Reading a nanobody interface with a DUF1573 domain-containing protein

The surface this nanobody covers is a stretch of strands and neighboring loops on a DUF1573 domain-containing protein from Chitinophaga pinensis, mixing hydrophobic side chains with basic ones. All structures and binding outcomes here are computed estimates, and none has been measured.

Target sequence: MKPLYTCLLMMLWSLAVTAQKKSDPKIIGKAKFLMTEVNFNNLPANKPYVGLIMFINVSKEPLTILEINNECSCFTASPREKVIYPNEKGIITYKVDNPPKGSIRKKSFIRFKEMKEPVGIVVRGRFI

Starting nanobody: QVQLQESGGGLVQAGGSLRLSCAASGSTSSIAATGWYRQAPGKLRELVAAIEIQGNIYYADSVKGRFTISRDNAKNTVYLQMNSLKAEDTAVYYCNAFAFPGYELYDYWGQGTQVTVSS

Modelled complex:
């Protein structure tokens, strides 16, 4: 923001509000993830939250989810299907269990049989 | 429960445009993602485009640059703007939504709308 035209802050403020960044889809190994980070901004504390992360198998072979390692029980992620065939979508569901007031940042790691490195997913949030 | 109603299909000449609509009713606040699939005769159903609750968008390579998915939260409606239509786009188009009405994931489907692209 430029300091000399702070009275135009309404336009810059509108751009800042509407310019809340989204993750671009990324190819990680054999999967194209729509996103790997989820941000819960200024949501009510002390209630459960659920959502999903979607990816596409962009390889010519099946992808098998062996496990998902969750950092804590406060944020858990689970595969809907364990085997994702070529050009099909995979769905990872997640739950944030009654987060207290404050900020969180939690990780889960998806281990695929056909990939050497796990894929990290991150949930961040500020709860009020 | 979530119910989905597609509209906007029809017959169109190659190079033309159509806009498909998917209106959601019921427990719409629990919807986490909405997408469009298509199935041509003798082919498997394929994901065409999807939009999730935070606004991230996916397009199949075959439609990138020609199709645009968008969402109107006030109307609980997701649109697929289809431009530069080709004969290969001929299919039944299905709206699909993933939702958590009881903190469990369910998927819901519309009945489909036919898109026919003639030369």
């Amino acid at each position: 923001m430029k300091p000399l035209y702070t009275c135009l802050l309404m336009m810059l403020w509108s751009l800042a509000v509407t310019a809340q960044k989204k993750s671009d889809p990324k190819i990680i190994g054999k999967a194209k993830f729509l996103m790997t980070e989820v941000n819960f901004n200024n949501l009510p504390a002390n209630k459960p939250y659920v959502g999903l992360i979607m990816f596409i198998n962009v390889s010519k072979e099946p992808l098998t989810i062996l496990e998902i390692n969750n950092e804590c029980s406060c944020f858990t992620a689970s595969p809907r299907e364990k085997v994702i065939y070529p050009n099909e979508k995979g769905i990872i569901t997640y739950k944030v269990d009654n987060p207290p007031k404050g900020s969180i940042r939690k990780k889960s790691f998806i281990r695929f049989k056909e990939m050497k490195e796990p894929v990290g997913i991150v949930v961040r949030g500020r709860f009020i | 429960q979530v119910q989905l109603q597609e509209s906007g299909g029809g017959l169109v000449q190659a190079g033309g445009s159509l806009r498909l609509s998917c209106a959601a009713s019921g427990s719409t606040s629990s919807i986490a993602a909405t997408g469009w699939y298509r199935q041509a005769p003798g082919k498997l159903r394929e994901l065409v485009a999807a939009i999730e609750i935070q606004g991230n968008i996916y397009y199949a390579d075959s439609v990138k640059g020609r199709f645009t998915i968008s969402r109107d939260n006030a109307k609980n409606t997701v649109y697929l703007q289809m431009n530069s239509l080709k004969a290969e786009d001929t299919a039944v188009y299905y709206c699909n939504a993933f939702a958590f009405p009881g903190y469990e994931l369910y998927d819901y489907w519309g009945q489909g709308t036919q898109v026919t692209v003639s030369s």

Numbering runs sequentially along each chain, without an antibody scheme. Each round alters the working design, the best so far.

What happens when the binder takes G55D in CDR2 and D107E in CDR3? Predicted binding is stronger, and both substitutions enter the working design. D107 formed a salt bridge with target R80, while the longer E107 reaches target K89 too. Position 55 gives up a faint touch on target K22, and binder L47 and Y58 gain packing on target I56 and K32, respectively. The added bridge is a plausible cause, though neither substitution is isolated.

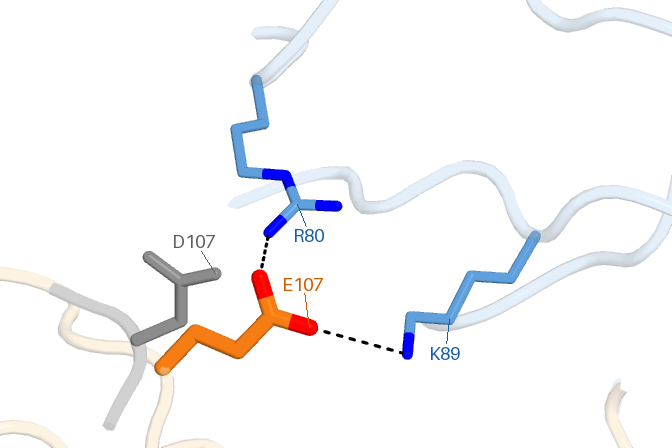
D107E beside target R80 and K89, with the old side chain gray, the new one orange and target residues blue. Each close-up shows one of several predicted models, with close polar atoms joined by dashes; the text goes by what most predictions agree on, which may be fewer bonds.

How does Y58Q in CDR2 fare together with F98T in CDR3? The calculation strongly disfavors the pair. Y58 lay against target K32, L34 and I56, and F98 against target L52, M54, R80, K89 and I91. With both rings replaced by smaller polar groups, no reliable pose emerges, so their effects cannot be separated.

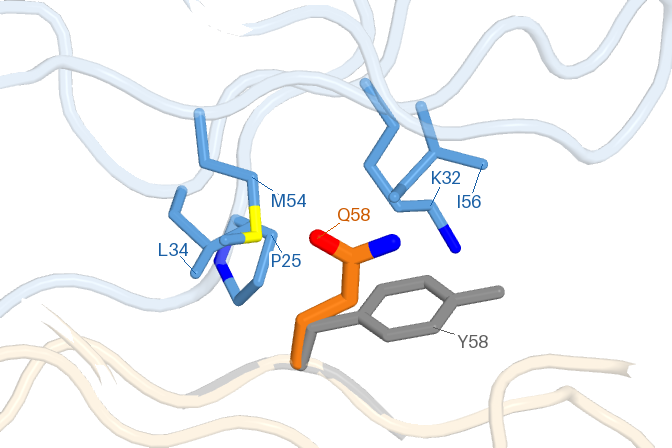
Y58Q, with the variant laid onto the earlier pose, near target K32, L34 and I56.

What about Y58F alone? Predicted binding is essentially unchanged, and tyrosine stays. Phenylalanine covers the same target residues, K32, L34 and I56, suggesting that the ring does the packing and the hydroxyl adds little.

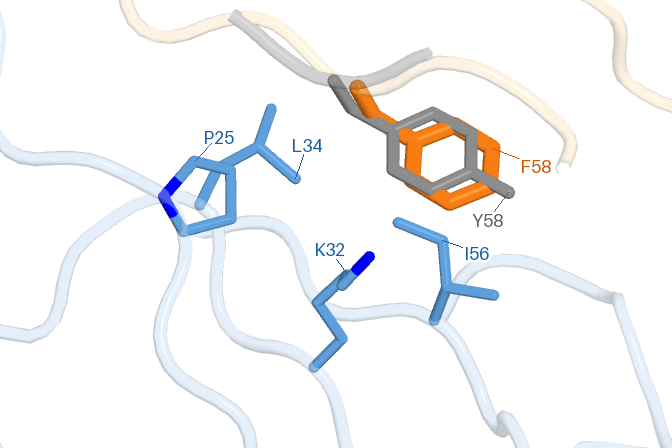
Y58F beside target P25, K32, L34 and I56.

What follows from S29M in CDR1 with I53F in CDR2? The calculation has no real preference, so neither is kept. Neither position holds a steady target contact before or after, which may explain why added bulk achieves little. Binder Q54 loses a hydrogen bond to the backbone of target N39, and binder L105 leaves target R80, without evident cost.

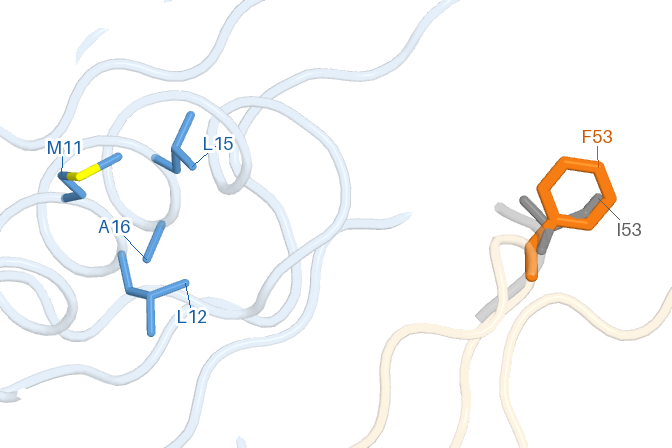
I53F with target M11, L12, L15 and A16.

Where does I53S lead when paired with Y103R in CDR3? Predicted binding is much weaker. Position 53 still makes no lasting contact. Y103 rested on target P48 and V50, but arginine keeps only P48, and binder L47 and L105 also lose packing. A flexible, charged side chain probably covers this nonpolar patch poorly, although I53S may contribute.

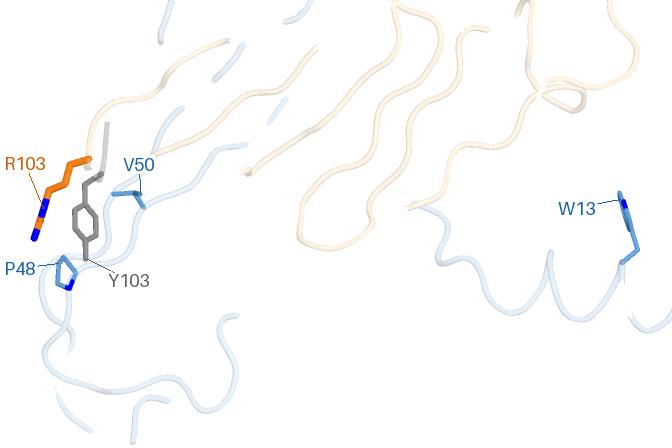
Y103R near target W13, P48 and V50.

How do A32V in CDR1 and Y58N perform together? They are heavily disfavored by the calculation. Binder V32 touches target L52 as alanine did, whereas N58 retains target L34 but loses K32 and I56. Binder F100 also slips off target L52, and binder L105 off target R80. Either the missing ring or crowding by valine could be responsible.

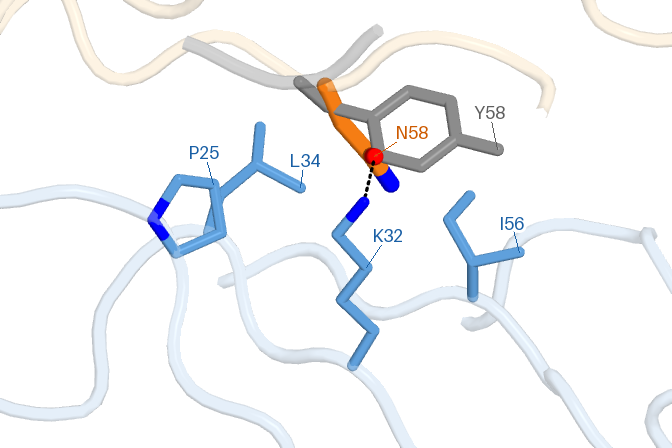
Y58N beside target P25, K32, L34 and I56.

What is the effect of Y58W with F100I in CDR3? Predicted binding becomes far weaker. The pose shifts, and the larger W58 meets target P25 and L34 while abandoning K32 and I56. F100 spanned target V50, G51, L52 and T93, but isoleucine reaches only V50 and G51. Both replacements are hydrophobic, so shape seems to matter at one or both sites.

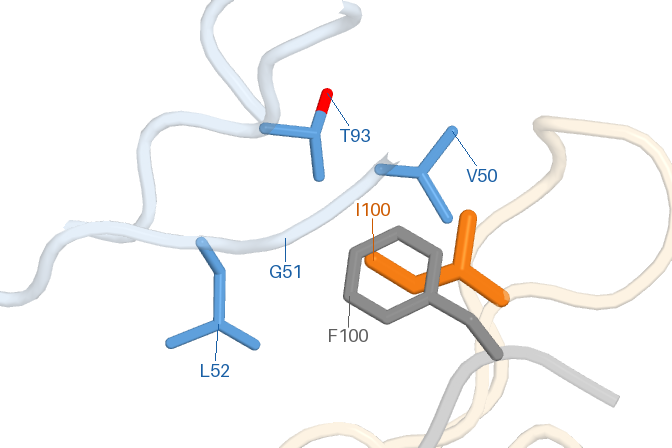
F100I with target V50, G51, L52 and T93.

What does F98G do? The predicted outcome is about level, and the substitution is not adopted. Glycine surrenders all the ring's contacts with target L52, M54, R80, K89 and I91, while binder L105 picks up I91. Despite its extensive packing, F98 apparently contributes little overall, perhaps because a nonpolar ring is an indifferent neighbor for basic residues.

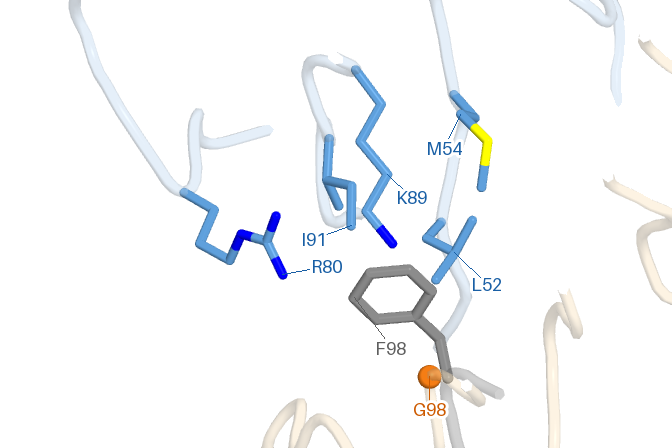
F98G near target L52, M54, R80, K89 and I91.

How does the calculation treat F100Y? It disfavors it sharply. Where phenylalanine sat on target V50, G51, L52 and T93, the tyrosine variant yields no dependable pose. The added hydroxyl may lack room or a hydrogen-bond partner, but there are no contacts to confirm this.

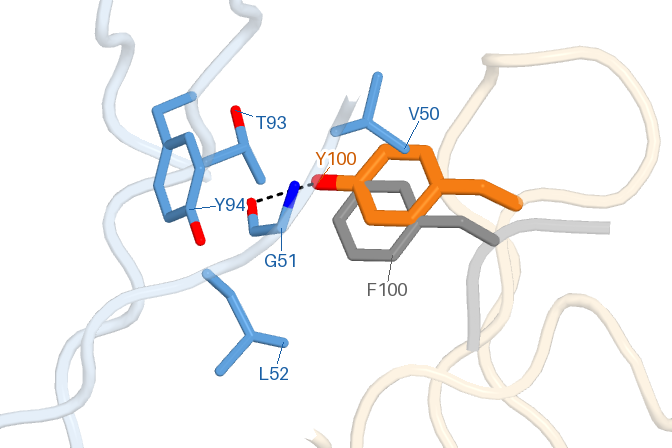
F100Y with target V50, G51, L52, T93 and Y94.

And F100M? Predicted binding is much weaker. Methionine keeps target V50, G51 and T93 but misses L52. A flexible hydrophobic chain seems unable to replace the broad, flat face of the ring.

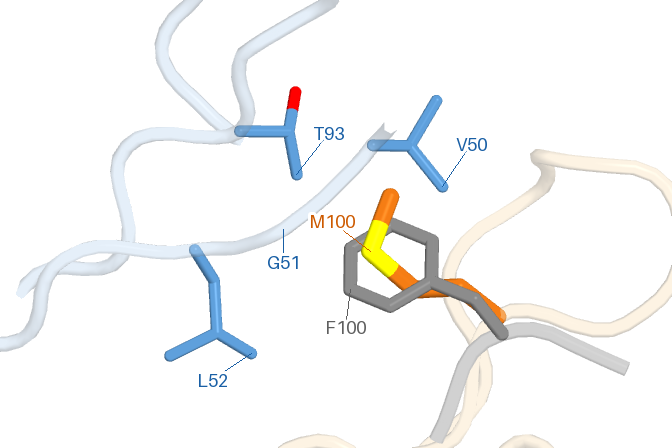
F100M beside target V50, G51, L52 and T93.

What comes of D55E in CDR2? There is little predicted difference, so aspartate remains. Neither acid engages the target steadily. The pose moves and binder Q54 loses its hydrogen bond to the backbone of target N39, yet the interface appears to tolerate both changes.

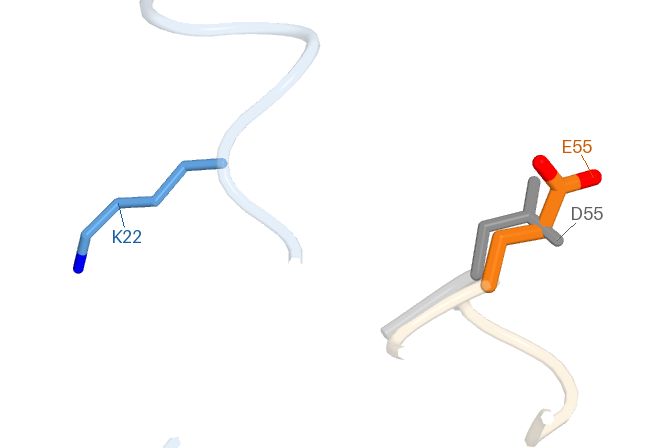
D55E near target K22.

What happens with F98N? The calculation favors it, and N98 joins the working design. Asparagine gives up much of the ring's packing but keeps target I91 and forms a hydrogen bond with target K89. Binder Y37 and L47 lose some packing. Since glycine merely matched phenylalanine, the gain likely comes from giving the lysine a polar partner.

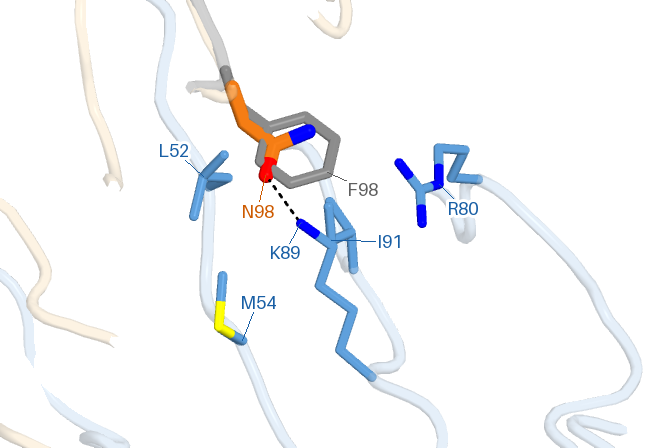
F98N with target L52, M54, R80, K89 and I91.

How does I57V in CDR2 fare alongside F100P? Predicted binding is far weaker. Position 57 only grazes the target, at P25 before and at P25 and L34 after. Proline keeps target V50 and G51 but loses L52 and T93, and it constrains the loop backbone. Binder Y58 and N98 lose packing too. The single substitutions at position 100 make proline the likelier cause.

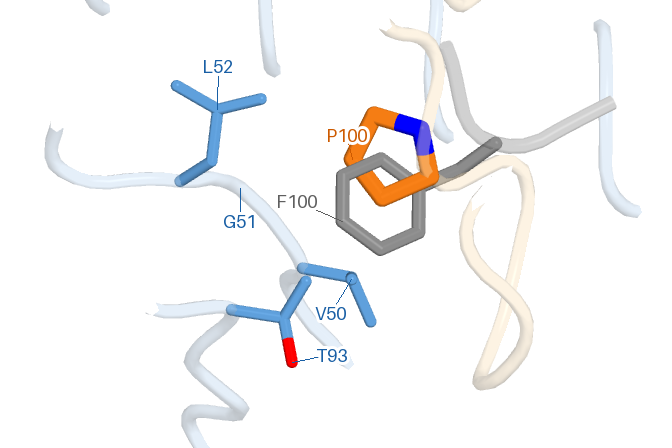
F100P, with the old binder laid onto the new pose, near target V50, G51, L52 and T93.

What does F100Q bring? It is disfavored by the calculation. Glutamine lies against target G51 and hydrogen-bonds to its backbone, but leaves V50, L52 and T93. Binder E52 loses target L34 and M35, and binder Y37 its bond to target K89. The new hydrogen bond, with some added packing by binder Y103 and L105, apparently repays only part of the loss.

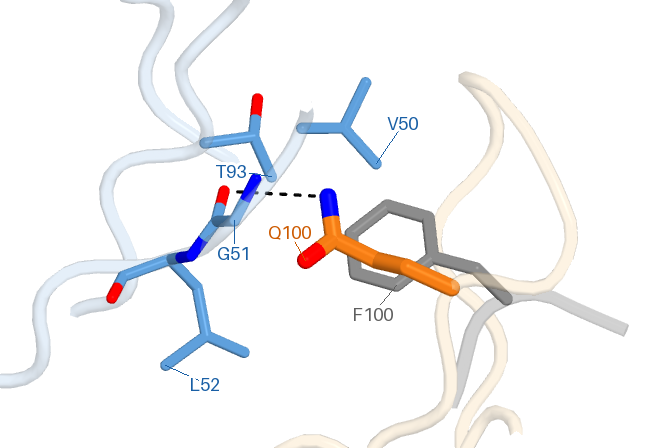
F100Q, with the old binder laid onto the new pose, beside target V50, G51, L52 and T93.

What results from E52I in CDR2 with N98D? Predicted binding is stronger, and both pass into the working design. Binder E52 lay against target L34 and M35, and isoleucine, a better chemical match, adds target M54. D98 exchanges asparagine's hydrogen bond and packing for salt bridges with target R80 and K89. Binder N56 gains target P25 and a hydrogen bond to the backbone of target S23, while binder Y37 and Y58 let go of target K89 and K32, respectively. The credit cannot be divided between the substitutions.

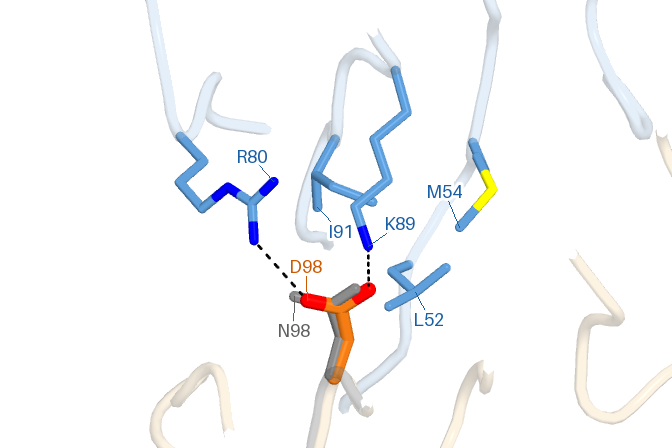
N98D, with the old binder laid onto the new pose, near target R80, K89 and I91.

What if E107D restores the starting residue? Predicted binding hardly moves, and glutamate is retained. The salt bridge with target R80 dwindles to a glancing contact. With binder D98 already pairing with R80 and K89, the longer acid may now matter little.

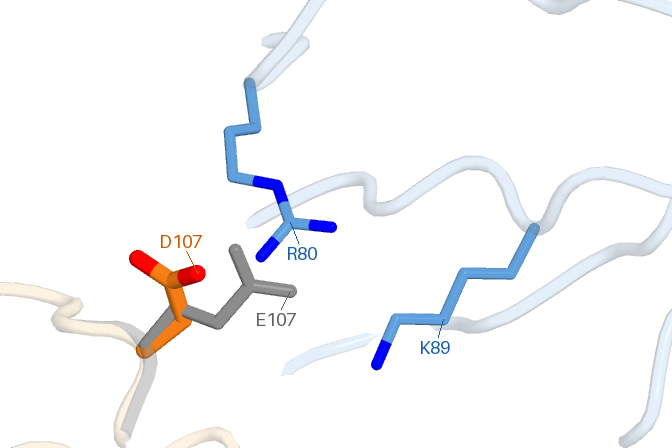
E107D beside target R80 and K89.

How do I52Y and L105M in CDR3 fare together? The calculation disfavors them by a wide margin. Binder Y52 keeps target M35 and gains target L52, but loses L34 and M54, and the neighboring binder Q54 and N56 lose packing. M105 keeps leucine's contacts with target R80 and T93 and adds I91, while binder Y37 regains its bond to target K89. Tyrosine's bulk may unsettle CDR2, though methionine's role is not isolated.

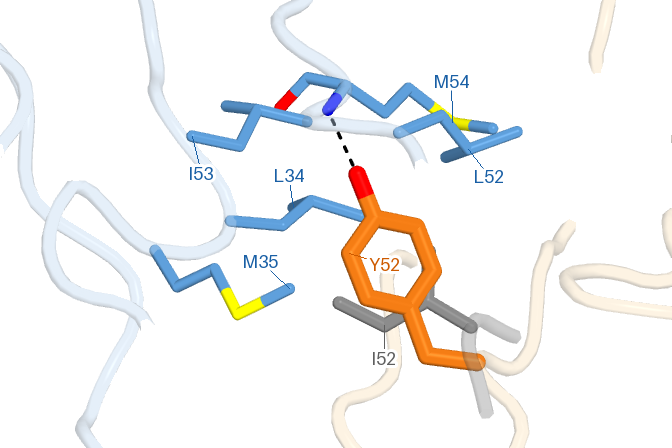
I52Y near target L34, M35, L52 and M54.

The best design overall carries E52I, G55D, F98D and D107E. Its modelled interface is confident, and its predicted binding is far stronger than that of the starting nanobody.

Final nanobody: QVQLQESGGGLVQAGGSLRLSCAASGSTSSIAATGWYRQAPGKLRELVAAIIIQDNIYYADSVKGRFTISRDNAKNTVYLQMNSLKAEDTAVYYCNADAFPGYELYEYWGQGTQVTVSS

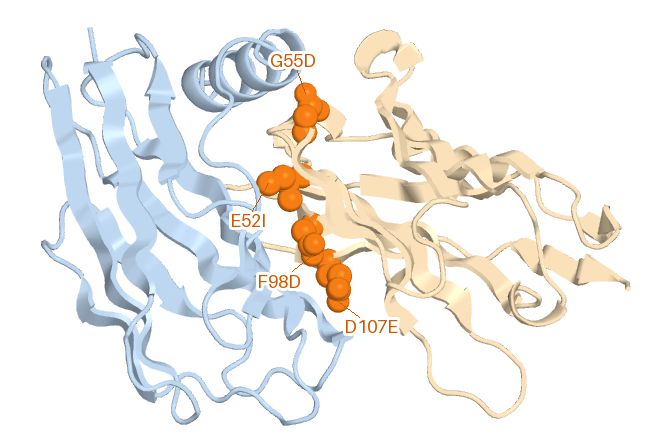
The whole final complex, with the target pale blue, the binder pale orange and side chains that differ from the start as orange spheres.

The predictions favor matching each patch of this target with its own chemistry. The clearest preference is phenylalanine at binder position 100, across target V50, G51, L52 and T93, where tyrosine, methionine and glutamine each fall short on their own. Tyrosine or phenylalanine suits position 58 against target L34 and I56. On evidence from paired substitutions, tyrosine suits position 103 over target P48 and V50, and isoleucine suits position 52 against target L34, M35 and M54.

Target R80 and K89 invite polar or acidic partners: asparagine or aspartate at binder position 98, supported by either acid at 107. Binder positions 29, 53 and 55 make no steady contact and show little promise. The predictions argue against replacing F100 and, less firmly, against small polar residues or tryptophan at 58, arginine at 103 and a bulky ring at 52.